# A nanobody on the helical face of a PIN domain

The surface covered by this nanobody was built mostly from helices, with loops and a little strand at its margins. It belonged to a PIN domain-containing protein from the Microgenomates group, and it presented nonpolar side chains among several acidic and basic ones.

Target sequence: MGKVLIDANVLIGIAREKDALHARAVELMERMKKGYEVWVLNLVVQEAATVLSMRDGMNQARRFHEGYKDLVDVEIGLDNELEKSAWRVFLMQRKKGTSFVDCANLAVIRKYKLDGILTFDEFYPKEIRLSG

Starting nanobody (VHH, 122 residues): EVQLVESGGRLVRTGGSLRLSCAASGFHFSKGGMGWFRQAPGKEREVVAAIQRSGDTIWHADSVKGRFTISRDNAKNTVYLQMNSLKPEDTAVYYCAAGLMKWREENRYRYWGQGTQVTVSS

Backbone model:
């Protein structure tokens, strides 16, 4: 397996030393960096930074912004085609409270044929979910 | 196994220059952040400088800004600390550290070298 996407909860877990999932997130990421190209959707970076600012304050968000590019090999944006795909995925969801960002991640995985996603979120199909 | 080995520490006169090196093995060096730390006798270990995996973004502590420069050569798996205009206050054991990303806090670095002694005489 050569290419994986990283979800916000793993980024947040790495960045927040006191997070319950910190040790798992760090270990997962170190293992994946050995054998995989790690991708991130810019929207996911923006979500992680927002969560850090809300939970830990702007100093922690600034530290994350300064260093997050070390965690990833490829950062992609949500272009017009990809955004349309993300909206189709989102609008087909039937559950209350579905995250648009999660649907955008699925669209990225499908478009670029990524091998899976680093996440602790059970929204993602088990066969593509890498959580440790 | 990950190993970090510092070298280049020695006795130098005030105003002198010195270049420290840290050779990394077993770590995916081009995919991680690196830092230099120092510990003077009787003091807590402090961050001196940190560098992004690409080398594009660096940070230096205020106490060394303008005098010290961190750099890296990913082809040689080596990080450097160029130390100019040395002062007696720079006397310390210098450590290199490696982690997932560039950090300013020592508790976020997972891998550490054994240290190299720098002594600055008046």
């Amino acid at each position: 397996m050569g290419k994986v996407l990283i979800d916000a909860n793993v980024l947040i877990g790495i960045a927040r030393e006191k997070d319950a999932l910190h040790a798992r997130a760090v270990e997962l990421m170190e293992r994946m960096k050995k054998g995989y190209e790690v991708w991130v959707l810019n929207l996911v970076v923006q979500e992680a930074a927002t969560v850090l600012s809300m939970r830990d304050g702007m100093n922690q968000a600034r530290r994350f912004h300064e260093g997050y590019k070390d965690l990833v090999d490829v950062e992609i944006g949500l272009d017009n085609e990809l955004e349309k795909s993300a909206w189709r995925v989102f609008l087909m969801q039937r559950k209350k409270g579905t995250s648009f960002v999660d649907c955008a991640n699925l669209a990225v995985i499908r478009k670029y044929k990524l091998d899976g996603i680093l996440t602790f979120d059970e929204f993602y199909p088990k066969e593509i979910r890498l959580s440790g | 196994e990950v190993q970090l080995v510092e070298s280049g520490g020695r006795l130098v006169r005030t105003g002198g220059s010195l270049r420290l090196s840290c050779a990394a093995s077993g770590f995916h060096f081009s995919k991680g952040g690196m830092g230099w730390f120092r510990q003077a006798p009787g003091k807590e270990r402090e961050v001196v400088a940190a560098i992004q995996r690409s080398g594009d973004t660096i940070w230096h502590a205020d106490s060394v800004k303008g005098r010290f420069t961190i750099s890296r050569d990913n082809a040689k798996n080596t990080v450097y600390l160029q130390m100019n205009s040395l002062k007696p206050e720079d006397t310390a054991v210098y450590y290199c550290a490696a982690g997932l990303m560039k950090w300013r806090e020592e508790n976020r670095y997972r891998y550490w070298g054994q240290g190299t002694q720098v002594t600055v005489s008046s």

All structures and binding effects described here were predicted by computation, and none was measured. Residues are numbered sequentially along each chain, not by an antibody scheme.

In the starting model, the binder's CDR3 loop laid L100 and M101 against the helices, while K31 in CDR1 and R53 in CDR2 converged on target D73. Each round edited the working design, meaning the best variant so far, and was judged against it.

## Round 1: H28T

H28T, applied to the starting nanobody, yielded a binder predicted to be about equivalent to it. The histidine, in CDR1, had only grazed target K33 and K34, and threonine made no lasting contact. Elsewhere, binder W103 settled against target A15. Position 28 apparently contributed little in this setting, and the edit was not kept.

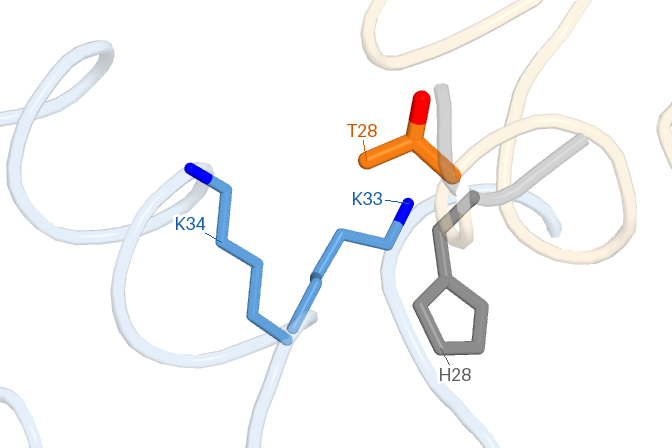
H28T beside target K33 and K34, with the old side chain in gray, the new one in orange and the target's residues in blue. Each close-up shows one of several predicted models, with close polar atoms joined by dashes; the text counts only contacts that most of the models share.

## Round 2: M101I

The takeaway for M101I was that predicted binding deteriorated sharply. The CDR3 methionine had rested on target G67, D70 and L71, and with isoleucine the binder could not be placed reliably. A glycine in a helix leaves a shallow hollow that a flexible, unbranched chain can fill. Isoleucine is also nonpolar but branches next to the backbone, so the likely problem was shape. The working design kept M101.

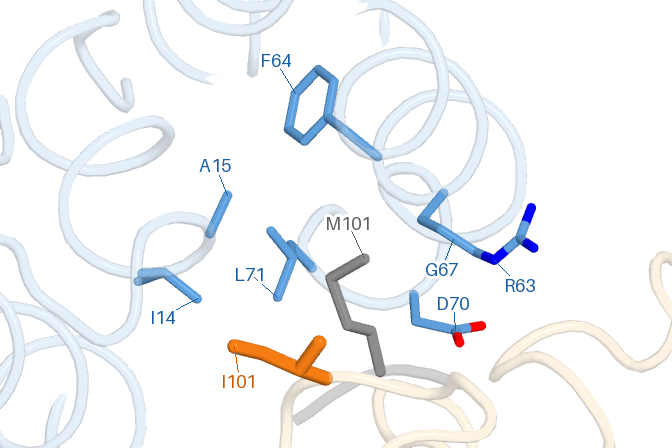
M101I laid onto the earlier design's pose, with nearby target residues including F64, G67, D70 and L71.

## Round 3: L100E and M101T

If tested together, L100E and M101T would be expected to come out far behind the working design. Binder L100 had nestled among target I14, V26, M29, E30 and K33, its backbone hydrogen-bonded to that lysine. No dependable complex emerged for the variant.

Glutamate would bring a charge into a partly nonpolar site beside target E30, while threonine would offer target L71 a shorter, more polar partner than methionine. Either edit could have caused the loss, and both were dropped.

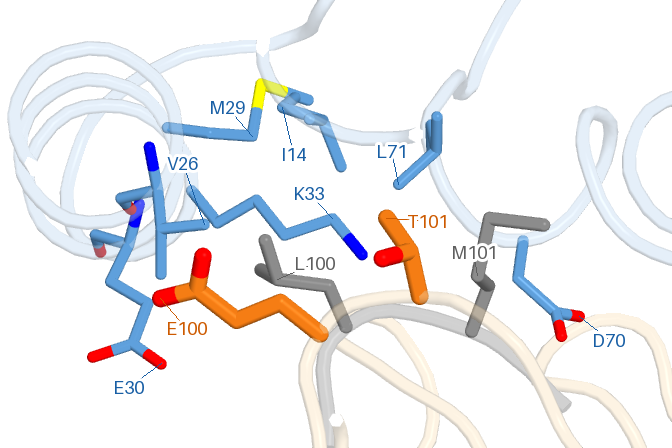
L100E and M101T laid onto the earlier design's pose, with target I14, V26, M29, E30, K33, D70 and L71.

## Round 4: R53S

The edit was R53S, and the binder's modelled hold on the target became looser. This CDR2 arginine had formed a salt bridge with target D73 and hydrogen bonds to the backbone of target D70 and V72, despite the like charge of target K33 nearby. The variant's position was uncertain, but a short, neutral serine presumably could not replace those links. Arginine stayed.

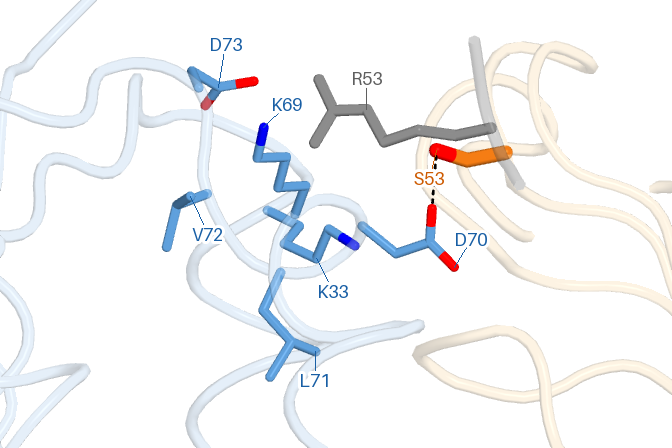
R53S with target K33 and the stretch from K69 to D73.

## Round 5: K31L and L100G

K31L and L100G, applied together, yielded a much looser binder in the prediction. Binder K31 had paired with target D73 and hydrogen-bonded to the backbone of target K33 and Y36. Leucine has no charged tip for such work, and glycine at 100 removed the side chain that had lain on target V26 and M29. The variant had no well-defined binding mode, and the cost could not be divided between the edits. Neither was retained.

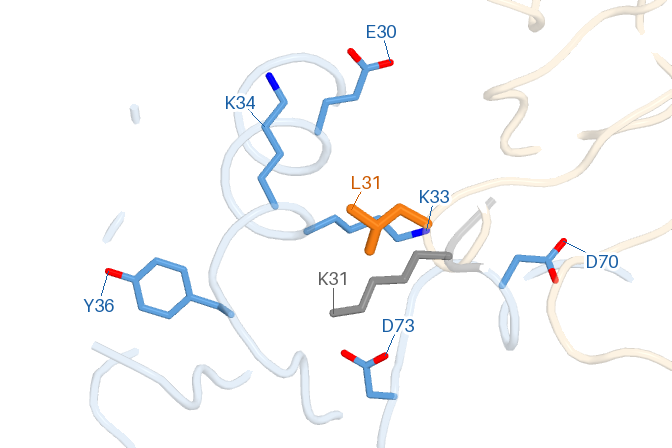
K31L laid onto the earlier design's pose, with target E30, K33, K34, Y36, D70 and D73.

## Round 6: R104W

For R104W, the upshot was that computed binding deteriorated. The CDR3 arginine had lain against target R63 and formed a salt bridge with target E66. Tryptophan removed the closeness of two positive charges, but it also gave up the ion pair, and the resulting model was unreliable. The attraction to E66 plausibly outweighed the repulsion, and R104 remained in the binder.

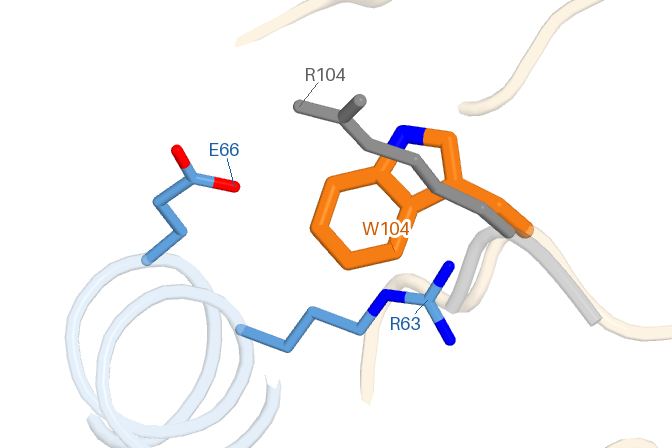
R104W next to target R63 and E66.

## Round 7: G33K

Put to the test, G33K would be expected to fall well behind the working design. This CDR1 glycine had made only glancing contact with target D70. Although lysine might seem a natural partner for an aspartate, no convincing complex was found. The position may have lacked room for a side chain, or the loop may have needed glycine's backbone freedom. The edit was discarded.

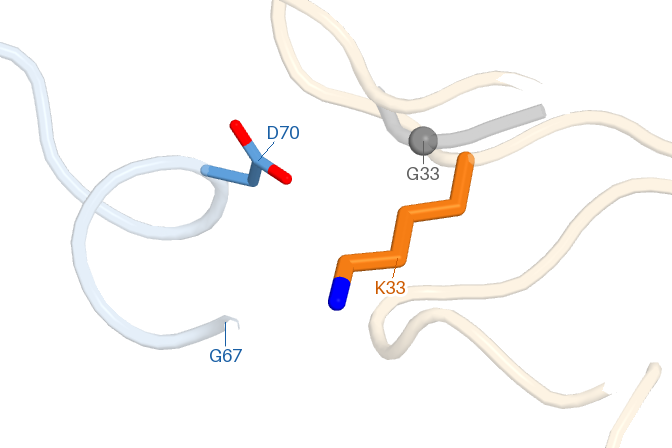
G33K near target G67 and D70.

## Round 8: W103I

The edit was W103I, and its predicted effect was a far looser hold. The CDR3 tryptophan had merely brushed target I14 and A15, and the variant could not be positioned with confidence. Such slight contacts did not explain so large a loss, though the broad ring may have supported the shape of its own loop. Tryptophan was kept.

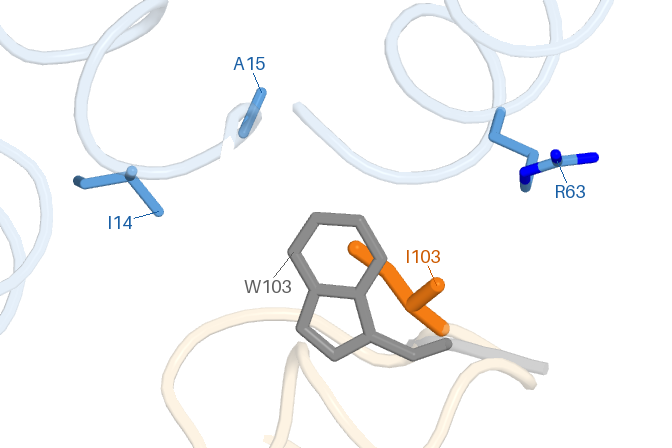
W103I with target I14, A15 and R63.

## Round 9: R53K and R108M

Applying R53K and R108M yielded a binder computed to be on a par with the working design. Lysine at 53 preserved the salt bridge to target D73 and the bonds to the backbone of target D70 and V72, and also reached the backbone of target K69.

In CDR3, R108 had hydrogen-bonded to target Q60 and the backbone of target A15, whereas methionine leaned on target A15 and H22. Both replacements seemed serviceable, although a gain at one could have masked a loss at the other. The working design was unchanged.

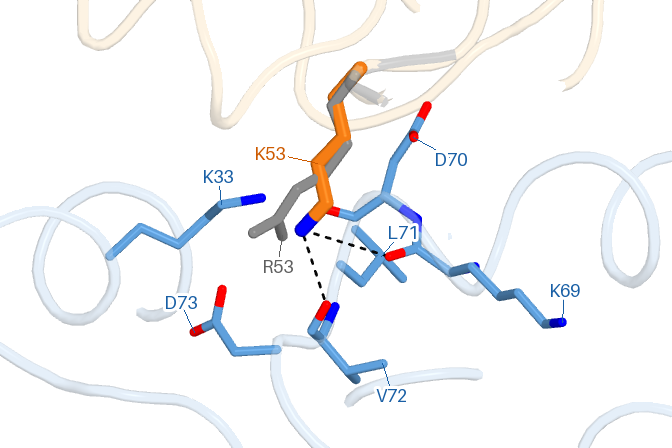
R53K with target K33, K69, D70, L71, V72 and D73.

## Round 10: K31R and R53S

The takeaway for K31R with R53S was that modelled binding declined. Both original residues had formed salt bridges with target D73, and the variant gave no trustworthy structure. R53S alone had produced a similar setback in round 4, so it may have accounted for this one. Arginine at binder position 31 kept the positive charge but did not make up the loss, and neither edit went forward.

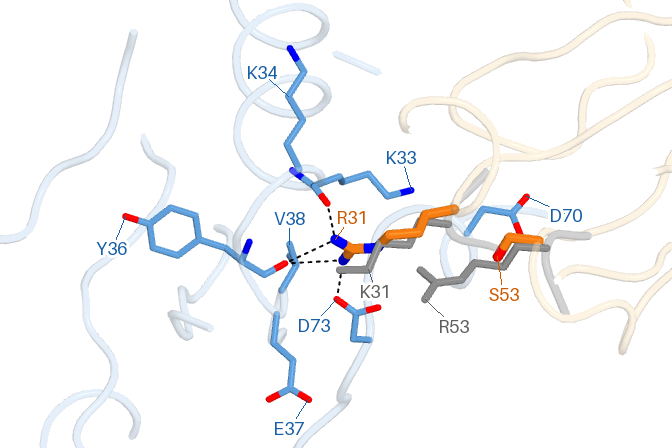
K31R and R53S among target residues including K33, Y36, D70 and D73.

## Round 11: R108Q

If R108Q were tested, it would be expected to trail the working design by a wide margin. Arginine had reached target A15 and Q60, while the glutamine variant had no clear placement. Loss of charge alone was an unlikely explanation, since neutral methionine had been tolerated alongside R53K. Perhaps glutamine offered neither arginine's reach nor methionine's nonpolar packing. The binder kept R108.

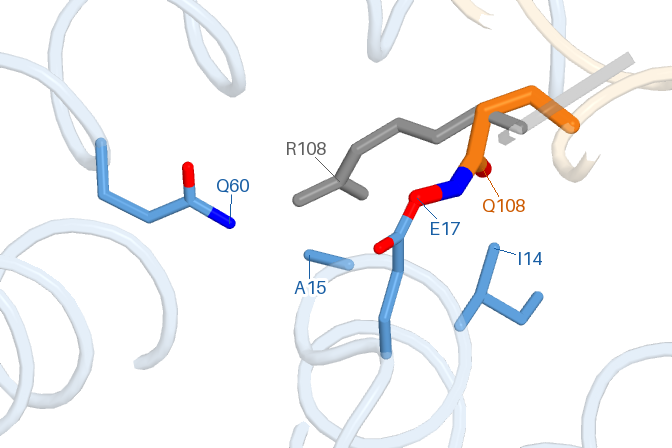
R108Q with target I14, A15, E17 and Q60.

## Round 12: Q52Y

The edit was Q52Y, and the computed hold on the target loosened greatly. The CDR2 glutamine had sat against target D70, which also accepted hydrogen bonds from the backbone of binder R53 and K102. No reliable arrangement was obtained with tyrosine. A bulky ring may have crowded this close approach of the two chains, and the edit was set aside.

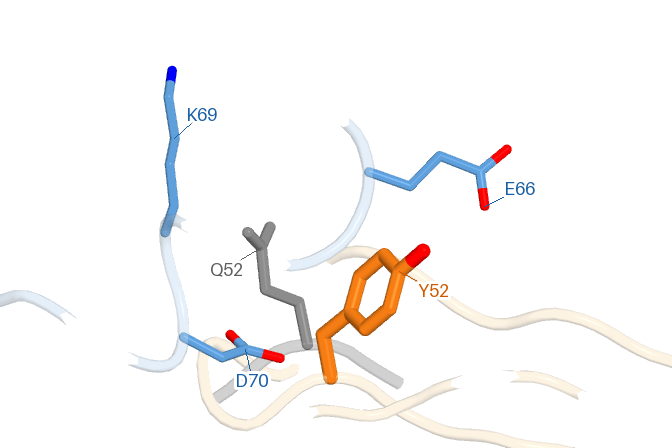
Q52Y beside target E66, K69 and D70.

## Round 13: G32Y

G32Y, applied to the working design, yielded a binder predicted to be much tighter. The CDR1 glycine had scarcely met target K33. Tyrosine lay against both target E30 and K33 and hydrogen-bonded to the glutamate. Its ring could cover the nonpolar stems of these charged residues while its hydroxyl engaged a carboxylate, a likely source of the gain.

Elsewhere, binder H28 bonded to the backbone of target K34, binder W103 met target I14, and binder E105 paired with target R63, while binder R108 lost its bond to target Q60. This variant became the working design.

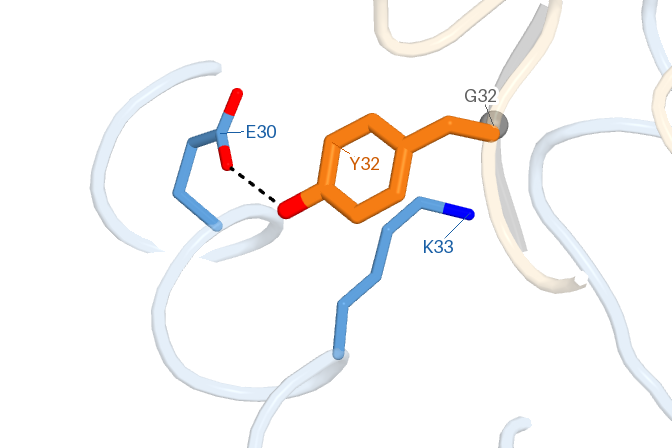
G32Y with target E30 and K33.

## Round 14: K102F and N107S

For K102F with N107S, both in CDR3, the upshot was that predicted binding improved. Phenylalanine exchanged the lysine's salt bridge to target E66 for packing against target E66 and G67, and the backbone bond to target D70 survived. Serine hydrogen-bonded to target E17 as asparagine had.

Binder W103 shifted from target I14 to A15, binder R108 gained a salt bridge with target E17, and binder Y111 bonded to target E30, while binder E105 parted from target R63. A flat ring may have suited the helix surface, or serine may have made room near E17, but neither edit was tried alone. Both joined G32Y in the working design.

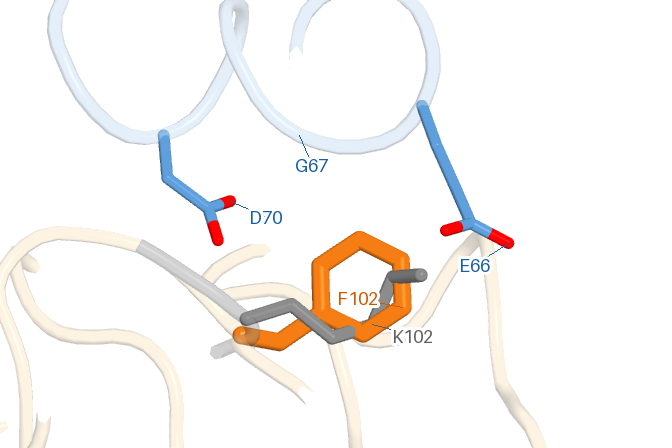
K102F with target E66, G67 and D70.

## Round 15: Q52S

In a test, Q52S would be expected to come out ahead of the working design. Glutamine had pressed against target D70, whereas serine only skimmed it, and the backbone of binder L100 picked up a hydrogen bond to target K33. Taken with the tyrosine of round 12, this suggested a cramped position where a smaller residue let neighbouring parts of the binder seat better. Q52S was carried forward.

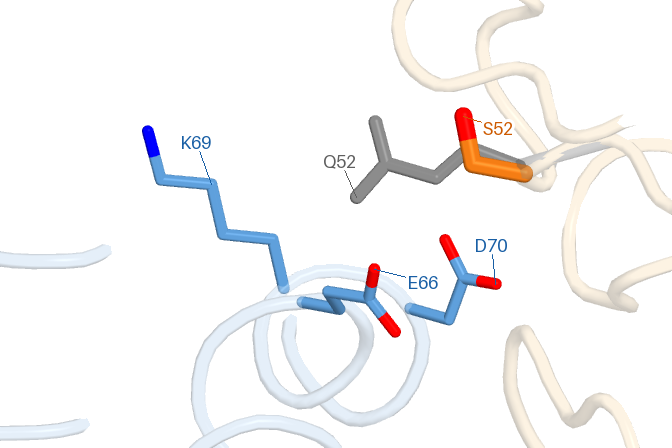
Q52S beside target E66, K69 and D70.

## Round 16: M101H

The edit was M101H, and the predicted hold became much looser. Methionine had covered target F64, G67, D70 and L71. Histidine hydrogen-bonded to the backbone of target G67 and Y68 but packed against G67 alone. Binder L100 lost its backbone bond to target K33 and binder Y111 its packing on target E30, although binder E105 paired again with target R63.

The new polar bonds apparently could not repay the lost nonpolar contact. As in round 2, the site seemed to prefer a long, pliable chain, and methionine stayed.

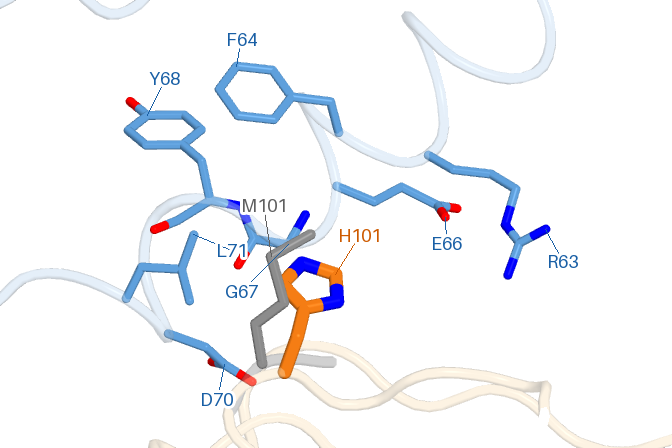
M101H among target residues including F64, G67, Y68, D70 and L71.

## The resulting design and the target's preferences

The best design overall came from round 15. It carried G32Y, Q52S, K102F and N107S and was predicted to bind far better than the starting nanobody.

Final sequence: EVQLVESGGRLVRTGGSLRLSCAASGFHFSKYGMGWFRQAPGKEREVVAAISRSGDTIWHADSVKGRFTISRDNAKNTVYLQMNSLKPEDTAVYYCAAGLMFWREESRYRYWGQGTQVTVSS

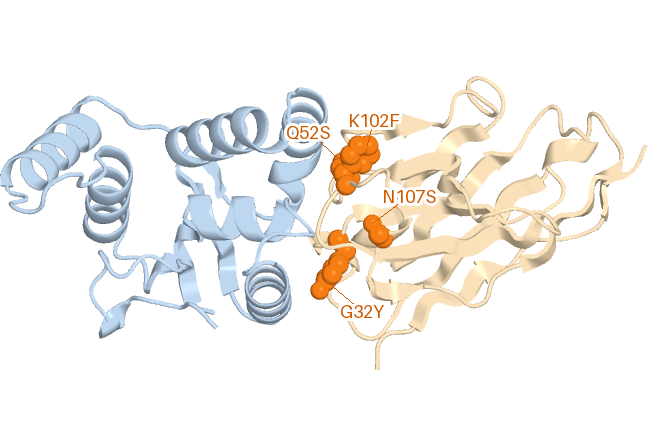
The whole final complex, with the target in pale blue, the binder in pale orange and the side chains that differ from the start as orange spheres.

The predictions favored a nonpolar centre, with binder L100 against target V26 and M29 and binder M101 across target F64, G67 and L71. Beside it, tyrosine at binder position 32, lying on target E30 and K33, gave the largest gain. Binder F102 over target E66 and binder S107 at target E17 were favored as a pair.

Around that centre, the models favored long, positive side chains facing the target's acids: binder K31 and R53 at target D73, binder R104 at target E66 and binder R108 at target E17. Lysine at 53 with methionine at 108 was an acceptable alternative. Binder R110 and Y111 also engaged target E30, though neither was varied.

The predictions further favored a small residue at binder position 52, glycine at 33 and tryptophan at 103, despite their modest contacts. They argued against a bulky ring at 52, serine at 53, tryptophan at 104, glutamine at 108, and branched or polar replacements for M101. Variants lacking L100 also fared poorly, though each carried a second edit.